Researcher: The target is a bacterial DUF6883 domain-containing protein: MLLENANKAIIDIRKLRDYCLSKSHPRGKHKANVFEKVINLEAKDANKLKVLLYKAVNNSDAKFLTKDNFGSRYQIDFQIENNNKIATIRSLWIVRNEDGIPRLITCYVL

The starting antibody Fv is: VH: EVQLVQSGAEVKKPGASVKVSCKASGYTFTSYQLYWVRQAPGQGLEWIGEIIIQHDIRNFNEKFKSRATLTVDTSTSTAYLELSSLRSEDTAVYYCARARKGYYWGQGTLVTVSS VL: DIQMTQSPSSLSASVGDRVTITCKASQNIHNYLAWFQQKPGKAPKGLIRSVSTLLSGVPSRFSGSGSGTDFTLTISSLQPEDFATYYCQQHNLLTTTFGQGTKVEIK

In silico complex, binder last:
């Protein structure tokens, strides 16, 4: 299913630049190493990854995972190509109960 | 009612530029991306590019990247395609479109490039 | 760049016929596939998104199937209003590509 309100989705660039793509973050560095190794995405490419995530959440059917007091969680997997390399990225989203707006939790290379 | 209303037909000479407008109504203009497609006479559909209005982000078909400009005026809910350095093969009907939860197309704008 | 190849490029059919149009992508496009109908002098009209999801107001005689690289549009019983050109579209996250079109003509 396409997520309601995906056109209003919130992607905090700091989650991308300072965590998912940050080779200096204590817990995020492993994701960052895989992004760089597999498809050459680094912290300087955070805006590119943000654009891809906005397109993914708007154009891809989401898989429901779980629901709790904060909202409903969904998974969107999507394929990208960068510098002649291809990878599948898993993105995790929460649709909060209070406003129904999807928010990016995290993403990583599969 | 979602509507996309485009500017009228244009005749241009090779080397000139054209600017096609697309006025949106019936929805929140800044909340949806728009894309542009053209169709040469007797030919299929060709994607030109897209604009993600809320974030001011543009993506282009590589073929048009150096010649196409996508802009918006949010105060009038109007998107614009400008194509420069026109050639005879740019003669086509140009469409704006909105995707997501349905497909809405403008009526098309014929641009004729002839010497 | 992703190439989309439709087959056939044209076909002739009669009212009541079952019509099948295929679309092949040059690489895996997952489920990022849509189908459009276009009549002469008109803007395209959306039929199907995400391979098989029928859009609002589209008759149930239209259906879509396939995955990965191979996709099919089926019209179960052709009606007079279905004589048109049909396009598949991939809309992956970087680009959008249309097939070259399939013209469905009256026999």
């Amino acid at each position: 299913m396409l997520l309601e309100n995906a056109n209003k989705a919130i992607i905090d660039i700091r989650k991308l630049r300072d965590y998912c793509l940050s080779k200096s973050h204590p817990r995020g560095k492993h994701k960052a190493n895989v992004f760089e190794k597999v498809i050459n995405l680094e912290a300087k490419d955070a805006n590119k990854l943000k654009v891809l995530l906005y397109k993914a959440v708007n154009n891809s059917d989401a898989k429901f995972l779980t629901k709790d007091n904060f909202g409903s969680r969904y998974q969107i997997d999507f394929q990208i190509e960068n510098n002649n390399k291809i990878a599948t990225i898993r993105s995790l989203w929460i649709v909060r109960n209070e406003d129904g707006i999807p928010r990016l939790i995290t993403c990583y290379v599969l | 009612e979602v509507q996309l209303v485009q500017s009228g037909a244009e005749v241009k000479k090779p080397g000139a530029s054209v600017k096609v407008s697309c006025k949106a109504s019936g929805y929140t203009f800044t909340s949806y991306q728009l894309y542009w497609v053209r169709q040469a006479p007797g030919q299929g559909l060709e994607w030109i590019g897209e604009i993600i209005i809320q974030h001011d982000i543009r993506n282009f078909n590589e073929k048009f990247k150096s010649r196409a400009t996508l802009t918006v005026d949010t105060s009038t809910s109007t998107a614009y395609l400008e194509l420069s350095s026109l050639r005879s093969e740019d003669t086509a009907v140009y469409y704006c479109a909105r995707a997501r939860k349905g497909y809405y197309w403008g009526q098309g704008t014929l641009v004729t490039v002839s010497s | 760049d992703i190439q989309m190849t439709q087959s056939p490029s044209s076909l002739s059919a009669s009212v009541g016929d079952r019509v099948t149009i295929t679309c092949k992508a040059s690489q895996n496009i997952h489920n990022y596939l849509a189908w459009f109908q276009q009549k002469p002098g008109k803007a395209p009209k959306g039929l199907i998104r995400s391979v098989s999801t029928l859009l609002s107001g589209v008759p149930s005689r239209f259906s879509g199937s396939g995955s990965g690289t191979d996709f099919t549009l089926t019209i179960s019983s052709l009606q007079p209003e279905d004589f048109a050109t049909y396009y598949c579209q991939q809309h992956n996250l970087l680009t959008t590509t249309f097939g070259q079109g399939t013209k469905v003509e009256i026999k």

Modeller: Every structure and binding outcome discussed here comes from computation rather than measurement.

Researcher: Numbering each chain sequentially, with H: and L: for the heavy and light chains and no prefix for the target, what does L:R49T do?

Modeller: This variant is predicted to bind more weakly. Framework residue L:R49 lies against L2 and forms a salt bridge with D61. Threonine has neither its reach nor its charge, which may explain why no reliable complex emerges. The starting design remains the template, our best so far.

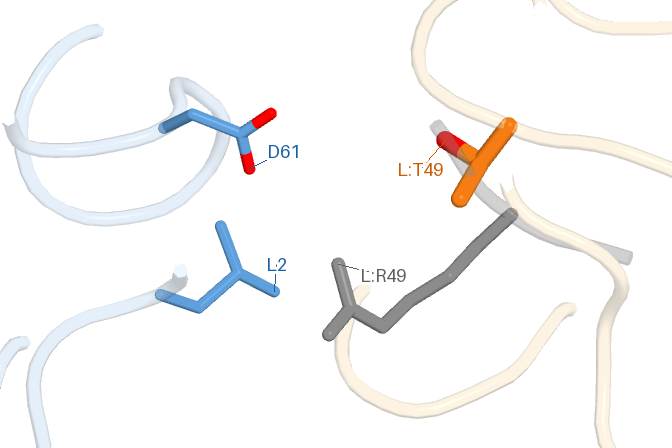
L:R49T is shown near L2 and D61, with the old side chain gray, the new one orange and target residues blue. In every panel, a dashed line is a polar contact in that particular model; the description keeps to bonds found in a majority of the models.

Researcher: What about H:H55W/L:L33V?

Modeller: The modelled interface improves, and this becomes the template. In CDR-H2, H:H55 rests on Y54, whereas the larger tryptophan also reaches I11, K50 and V51. H:R100 and H:K101 gain hydrogen bonds to the E4 backbone. Neither L:L33 nor its replacement makes lasting target contact, but the mutations arrive together, so tryptophan cannot take sole credit.

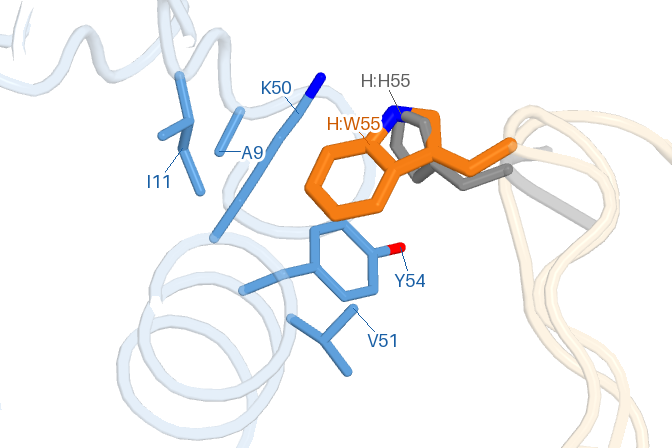
H:H55W is shown with I11, K50, V51 and Y54.

Researcher: How does H:S31R/H:R100L fare?

Modeller: It is computed to be strongly unfavorable. In the template, the H:S31 backbone hydrogen-bonds to N7, while H:R100 in CDR-H3 touches A6 and bonds to N58 and the backbones of L3 and E4. The variant cannot be placed with confidence. Leucine's side chain cannot donate those bonds, though the bulky new H:R31 could also be responsible.

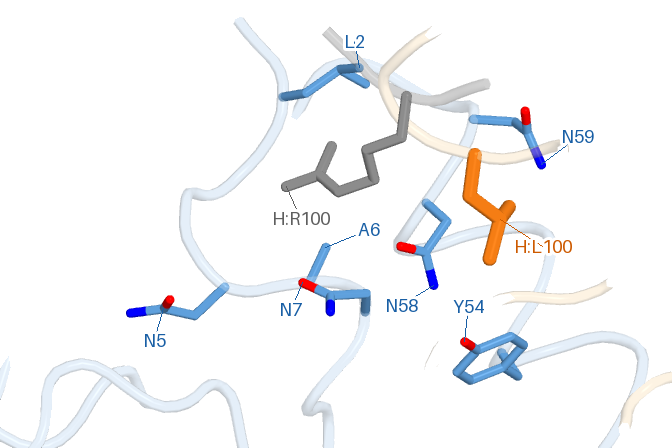
H:R100L is shown near L2, A6 and N58.

Researcher: And H:Q54E/L:L93P?

Modeller: The pair is predicted to bind much more weakly, so the template stays. H:Q54 only grazes N7 and Y54, while L:L93 in CDR-L3 nestles against K55, A56 and F78. One mutation adds charge and the other restricts the backbone, but without a dependable structure their effects cannot be separated.

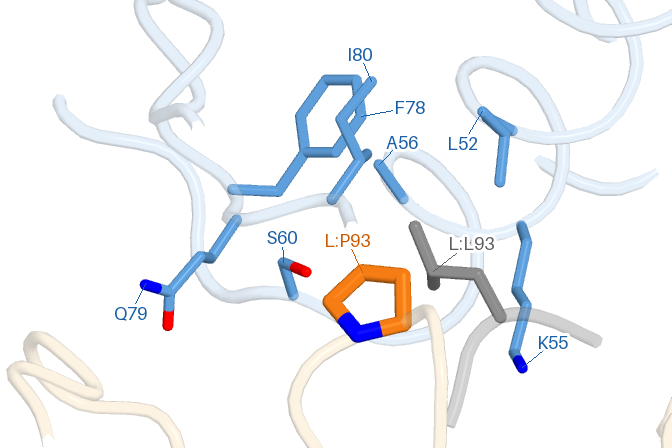
L:L93P is shown with K55, A56 and F78.

Researcher: What happens with H:S31A/H:Q54E/H:W55K/L:L94Q?

Modeller: This combination is predicted to bind more tightly, and all four mutations enter the template. L:Q94 keeps leucine's contact with L52, adds I80 and hydrogen-bonds to the E81 backbone, as suits a long side chain with a polar tip. H:E54 now settles against N7, while H:A31 loses the backbone bond to that residue. H:K55 retains only Y54 from tryptophan's broad footprint. Elsewhere, H:Q33 gains a bond to N59, and H:R100 gives up some hydrogen bonding. No single mutation can be credited.

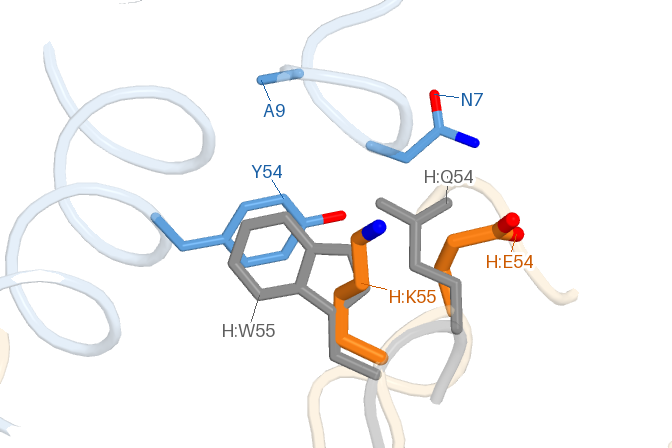
H:W55K and H:Q54E are shown near N7, A9 and Y54, with the old binder laid onto the new pose.

Researcher: What does L:L93D do?

Modeller: The modelled interface deteriorates sharply. Leucine's packing against K55, A56 and F78 gives way to an uncertain binding mode. A short, charged side chain probably sits poorly against the nonpolar surfaces of A56 and F78, even with a lysine nearby.

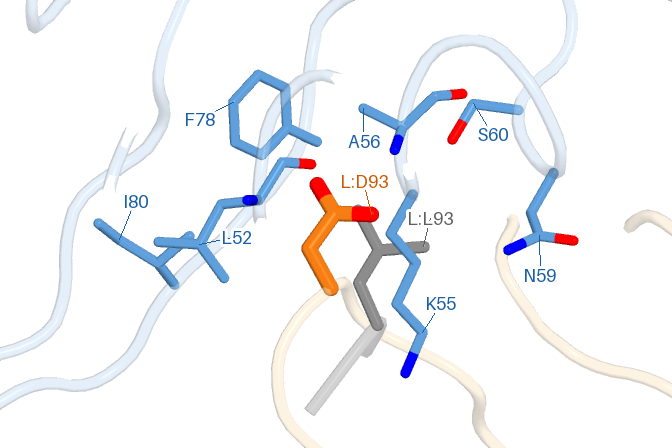
L:L93D is shown beside K55, A56 and F78.

Researcher: How about H:Y35R/H:I52V/H:I57L/L:Y32A?

Modeller: Predicted binding is essentially unchanged, and the template is kept. The conservative H:V52 and H:L57 preserve packing, the former on Y54 and K55, the latter on V51. H:R35 only brushes N59, like the tyrosine before it. L:A32 loses tyrosine's contacts with S60 and F78, while H:N59 gains a hydrogen bond to K55. Gains and losses may cancel.

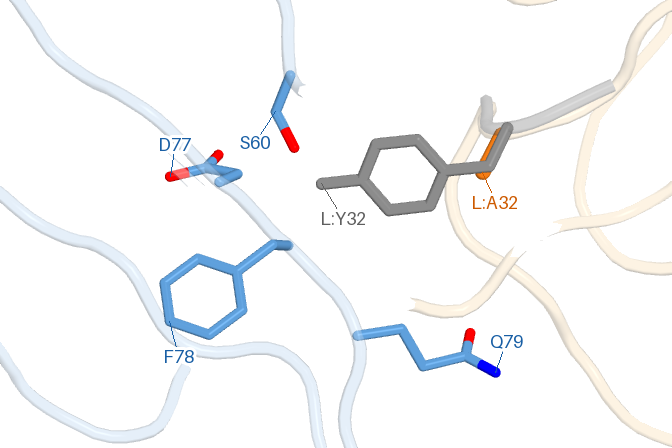
L:Y32A is shown with S60, D77, F78 and Q79.

Researcher: And L:L93E?

Modeller: That mutation is computed to be unfavorable. Glutamate keeps leucine's partners and adds L52, plus hydrogen bonds with K55 and A56, although L:R49 loses L2 and L:Q94 loses I80. The cost of stripping water from a carboxylate may outweigh the new contacts. Its extra length could explain why it fares less badly than aspartate.

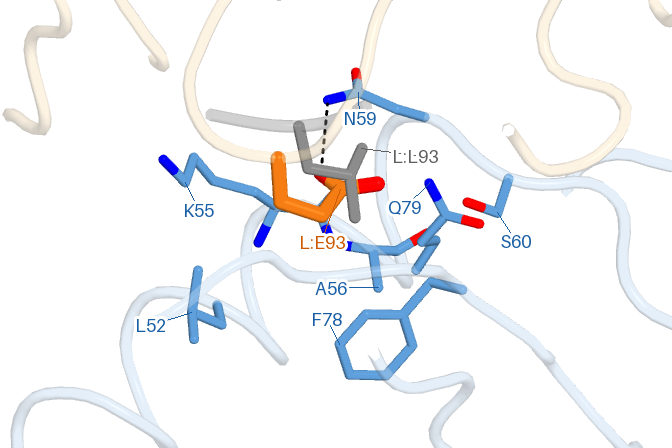
L:L93E is shown among L52, K55, A56 and F78.

Researcher: What comes of H:K55L?

Modeller: It is predicted to bind far more weakly. Leucine rests on Y54 just as lysine does, but H:Q33 loses its bond to N59 and H:E54 its packing on N7. Lysine may help position the loop, though the local contacts do not explain so large a drop.

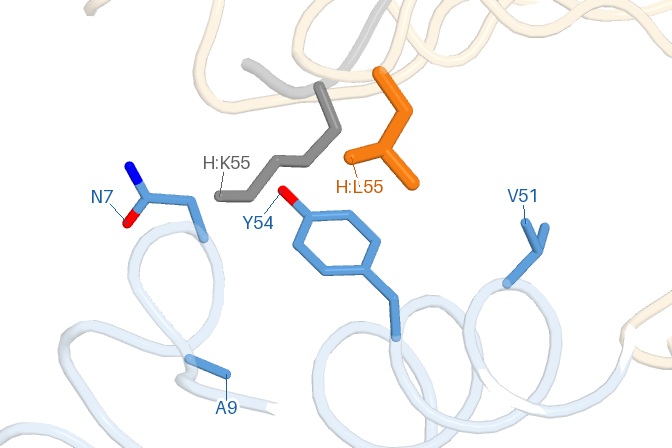
H:K55L is shown near N7, A9, V51 and Y54.

Researcher: How does H:R100Q/L:R49N compare with the template?

Modeller: Here the modelled interface deteriorates. H:Q100 keeps L2 and the bond to the N58 backbone, but lacks arginine's bond to the L3 backbone. L:N49 has no persistent contact, giving up L2 and the D61 salt bridge. Both replacements are shorter and neutral, so reach and charge plausibly matter at one or both sites.

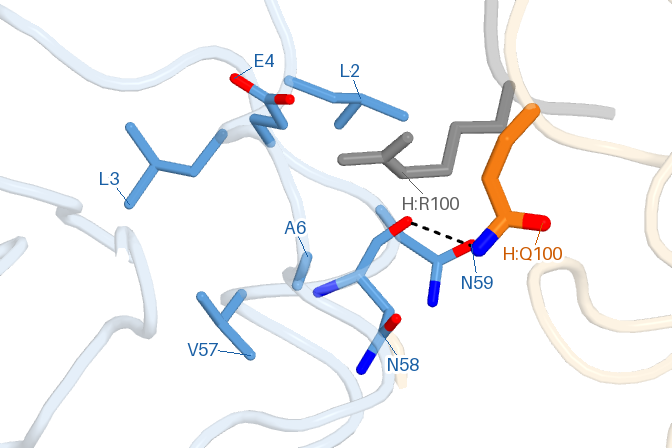
H:R100Q is shown with L2, L3 and N58.

Researcher: What about H:K55M?

Modeller: Methionine is computed to be unfavorable, so lysine stays. It keeps Y54 and adds V51, but H:E54 shifts from N7 to Y54, and L:H30 loses packing on D77 and a backbone bond to Q79. Together with the leucine result, this suggests lysine offers something beyond hydrophobic contact in this template.

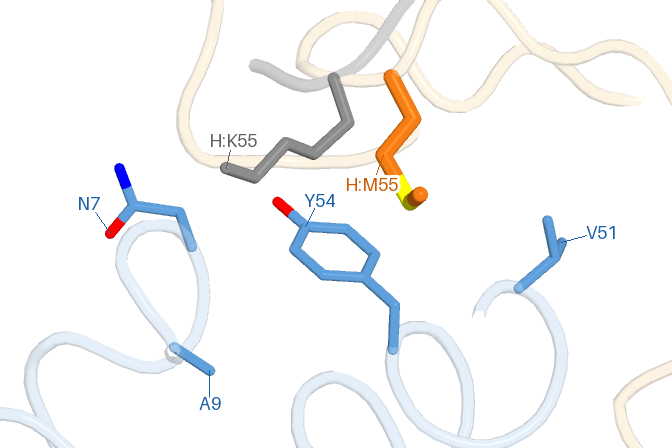
H:K55M is shown near N7, A9, V51 and Y54.

Researcher: And L:L93P by itself?

Modeller: This variant is predicted to bind much more tightly and becomes the template. Proline touches K55, A56 and F78, as leucine does. New hydrogen bonds link H:E54 to N7, the L:D1 backbone to E81 and L:Q27 to Q79, while L:N28 and L:H30 lose backbone bonds to Q79. Proline may hold CDR-L3 in a useful shape while keeping the contact nonpolar. H:E54 and L:P93, so unfavorable as a pair earlier, are now both present, which suggests their effect depends on the intervening changes at H:31, H:55 or L:94.

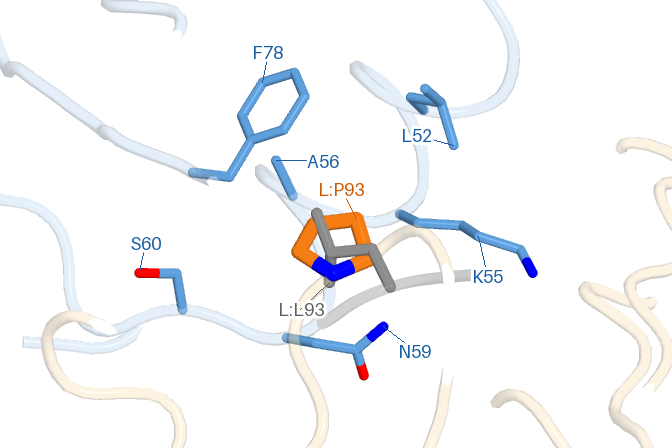
L:L93P is shown among L52, K55, A56 and F78.

Researcher: What does L:Y32L/L:Q94L do?

Modeller: The modelled interface deteriorates greatly. In CDR-L1, L:Y32 lies against S60 and F78 and hydrogen-bonds to S60 and the D77 backbone, whereas leucine merely skims N59 and S60. L:L94 keeps L52 but loses the bond to the E81 backbone. Removing polar groups is a plausible cause, but an earlier variant containing L:Y32A held level, so the tyrosine is not clearly essential.

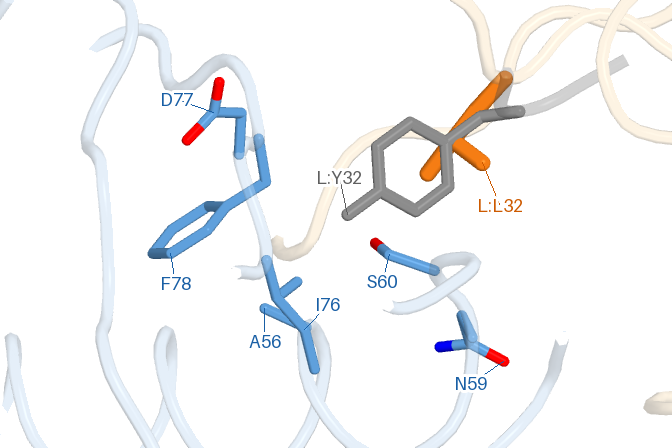
L:Y32L is shown with N59, S60, D77 and F78.

Researcher: How does L:S50L/L:N92K fare?

Modeller: It is computed to be highly unfavorable. In the template, L:S50 in CDR-L2 hydrogen-bonds to D61, and L:N92 lies against Q79 and bonds to its backbone. The variant yields no trustworthy arrangement. Either larger side chain might disrupt a close polar fit.

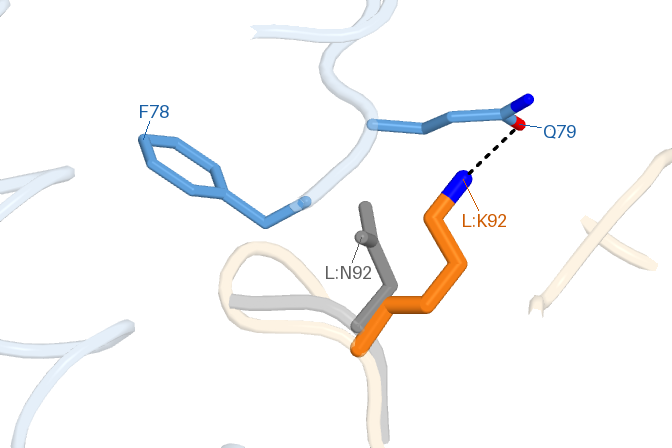
L:N92K is shown beside F78 and Q79.

Researcher: And H:N59L/L:N92D?

Modeller: The pair is predicted to bind more weakly and is not kept. H:L59 meets V51 and K55, where asparagine hardly reaches K55, and L:D92 preserves the contacts with Q79. However, L:Q27 and L:H30 lose their bonds to Q79, and L:Q27 leaves I86, although L:N28 regains its backbone bond to Q79. The added charge may disturb this network, but neither mutation is isolated.

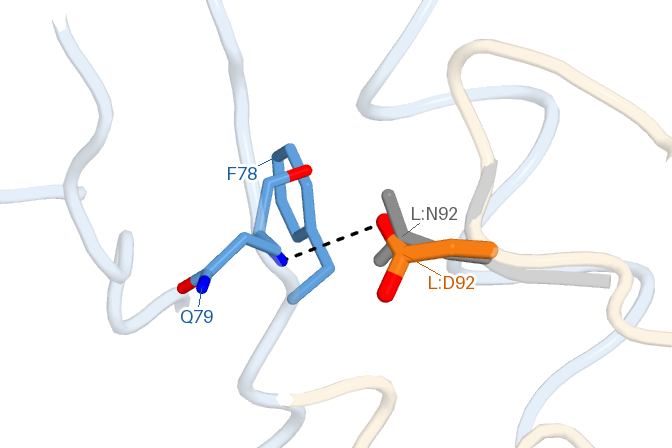
L:N92D is shown beside F78 and Q79.

Researcher: Which design is best overall?

Modeller: The template carrying H:S31A/H:Q54E/H:H55K/L:L33V/L:L93P/L:L94Q, which is predicted to bind much more tightly than the start: VH: EVQLVQSGAEVKKPGASVKVSCKASGYTFTAYQLYWVRQAPGQGLEWIGEIIIEKDIRNFNEKFKSRATLTVDTSTSTAYLELSSLRSEDTAVYYCARARKGYYWGQGTLVTVSS VL: DIQMTQSPSSLSASVGDRVTITCKASQNIHNYVAWFQQKPGKAPKGLIRSVSTLLSGVPSRFSGSGSGTDFTLTISSLQPEDFATYYCQQHNPQTTTFGQGTKVEIK

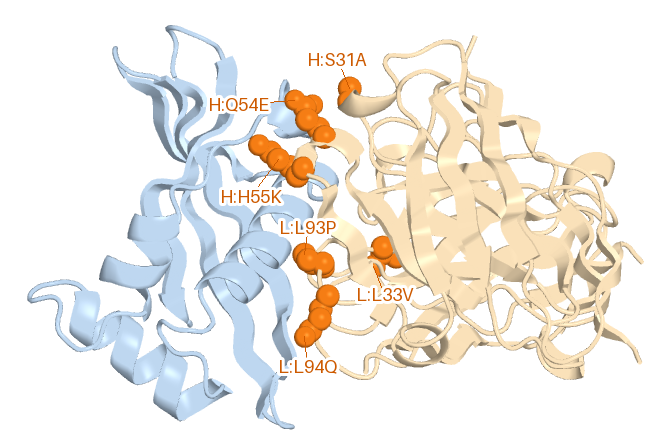
The final complex is shown with the target pale blue, the binder pale orange and side chains that differ from the start as orange spheres.

Researcher: What does this target want from a binder?

Modeller: The predictions favor nonpolar packing on the helix around V51 to A56, surrounded by polar contacts. H:I52 and H:I57 cover that helix, and similar aliphatic residues appear tolerated. L:93 spans A56 and F78, with proline preferred in the final context.

Charged partners surround this patch: H:E50 for K55, H:K101 for E4 and L:R49 for D61. Long side chains with hydrogen-bond donors reach the target's backbone, with H:R100 at L3 and N58, H:K55 at A9 and L:Q94 at E81. H:E54 bonds to N7, L:Y32 to S60 and L:S50 to D61, while L:Q27, L:H30 and L:N92 gather around Q79.

Single mutations argue against acids at L:93, leucine or methionine at H:55, and threonine at L:49. Paired mutations argue less firmly against shortening H:R100, enlarging L:S50 or putting a charge at L:92. More contacts do not guarantee tighter predicted binding, and a mutation rejected in one combination can be favored in another.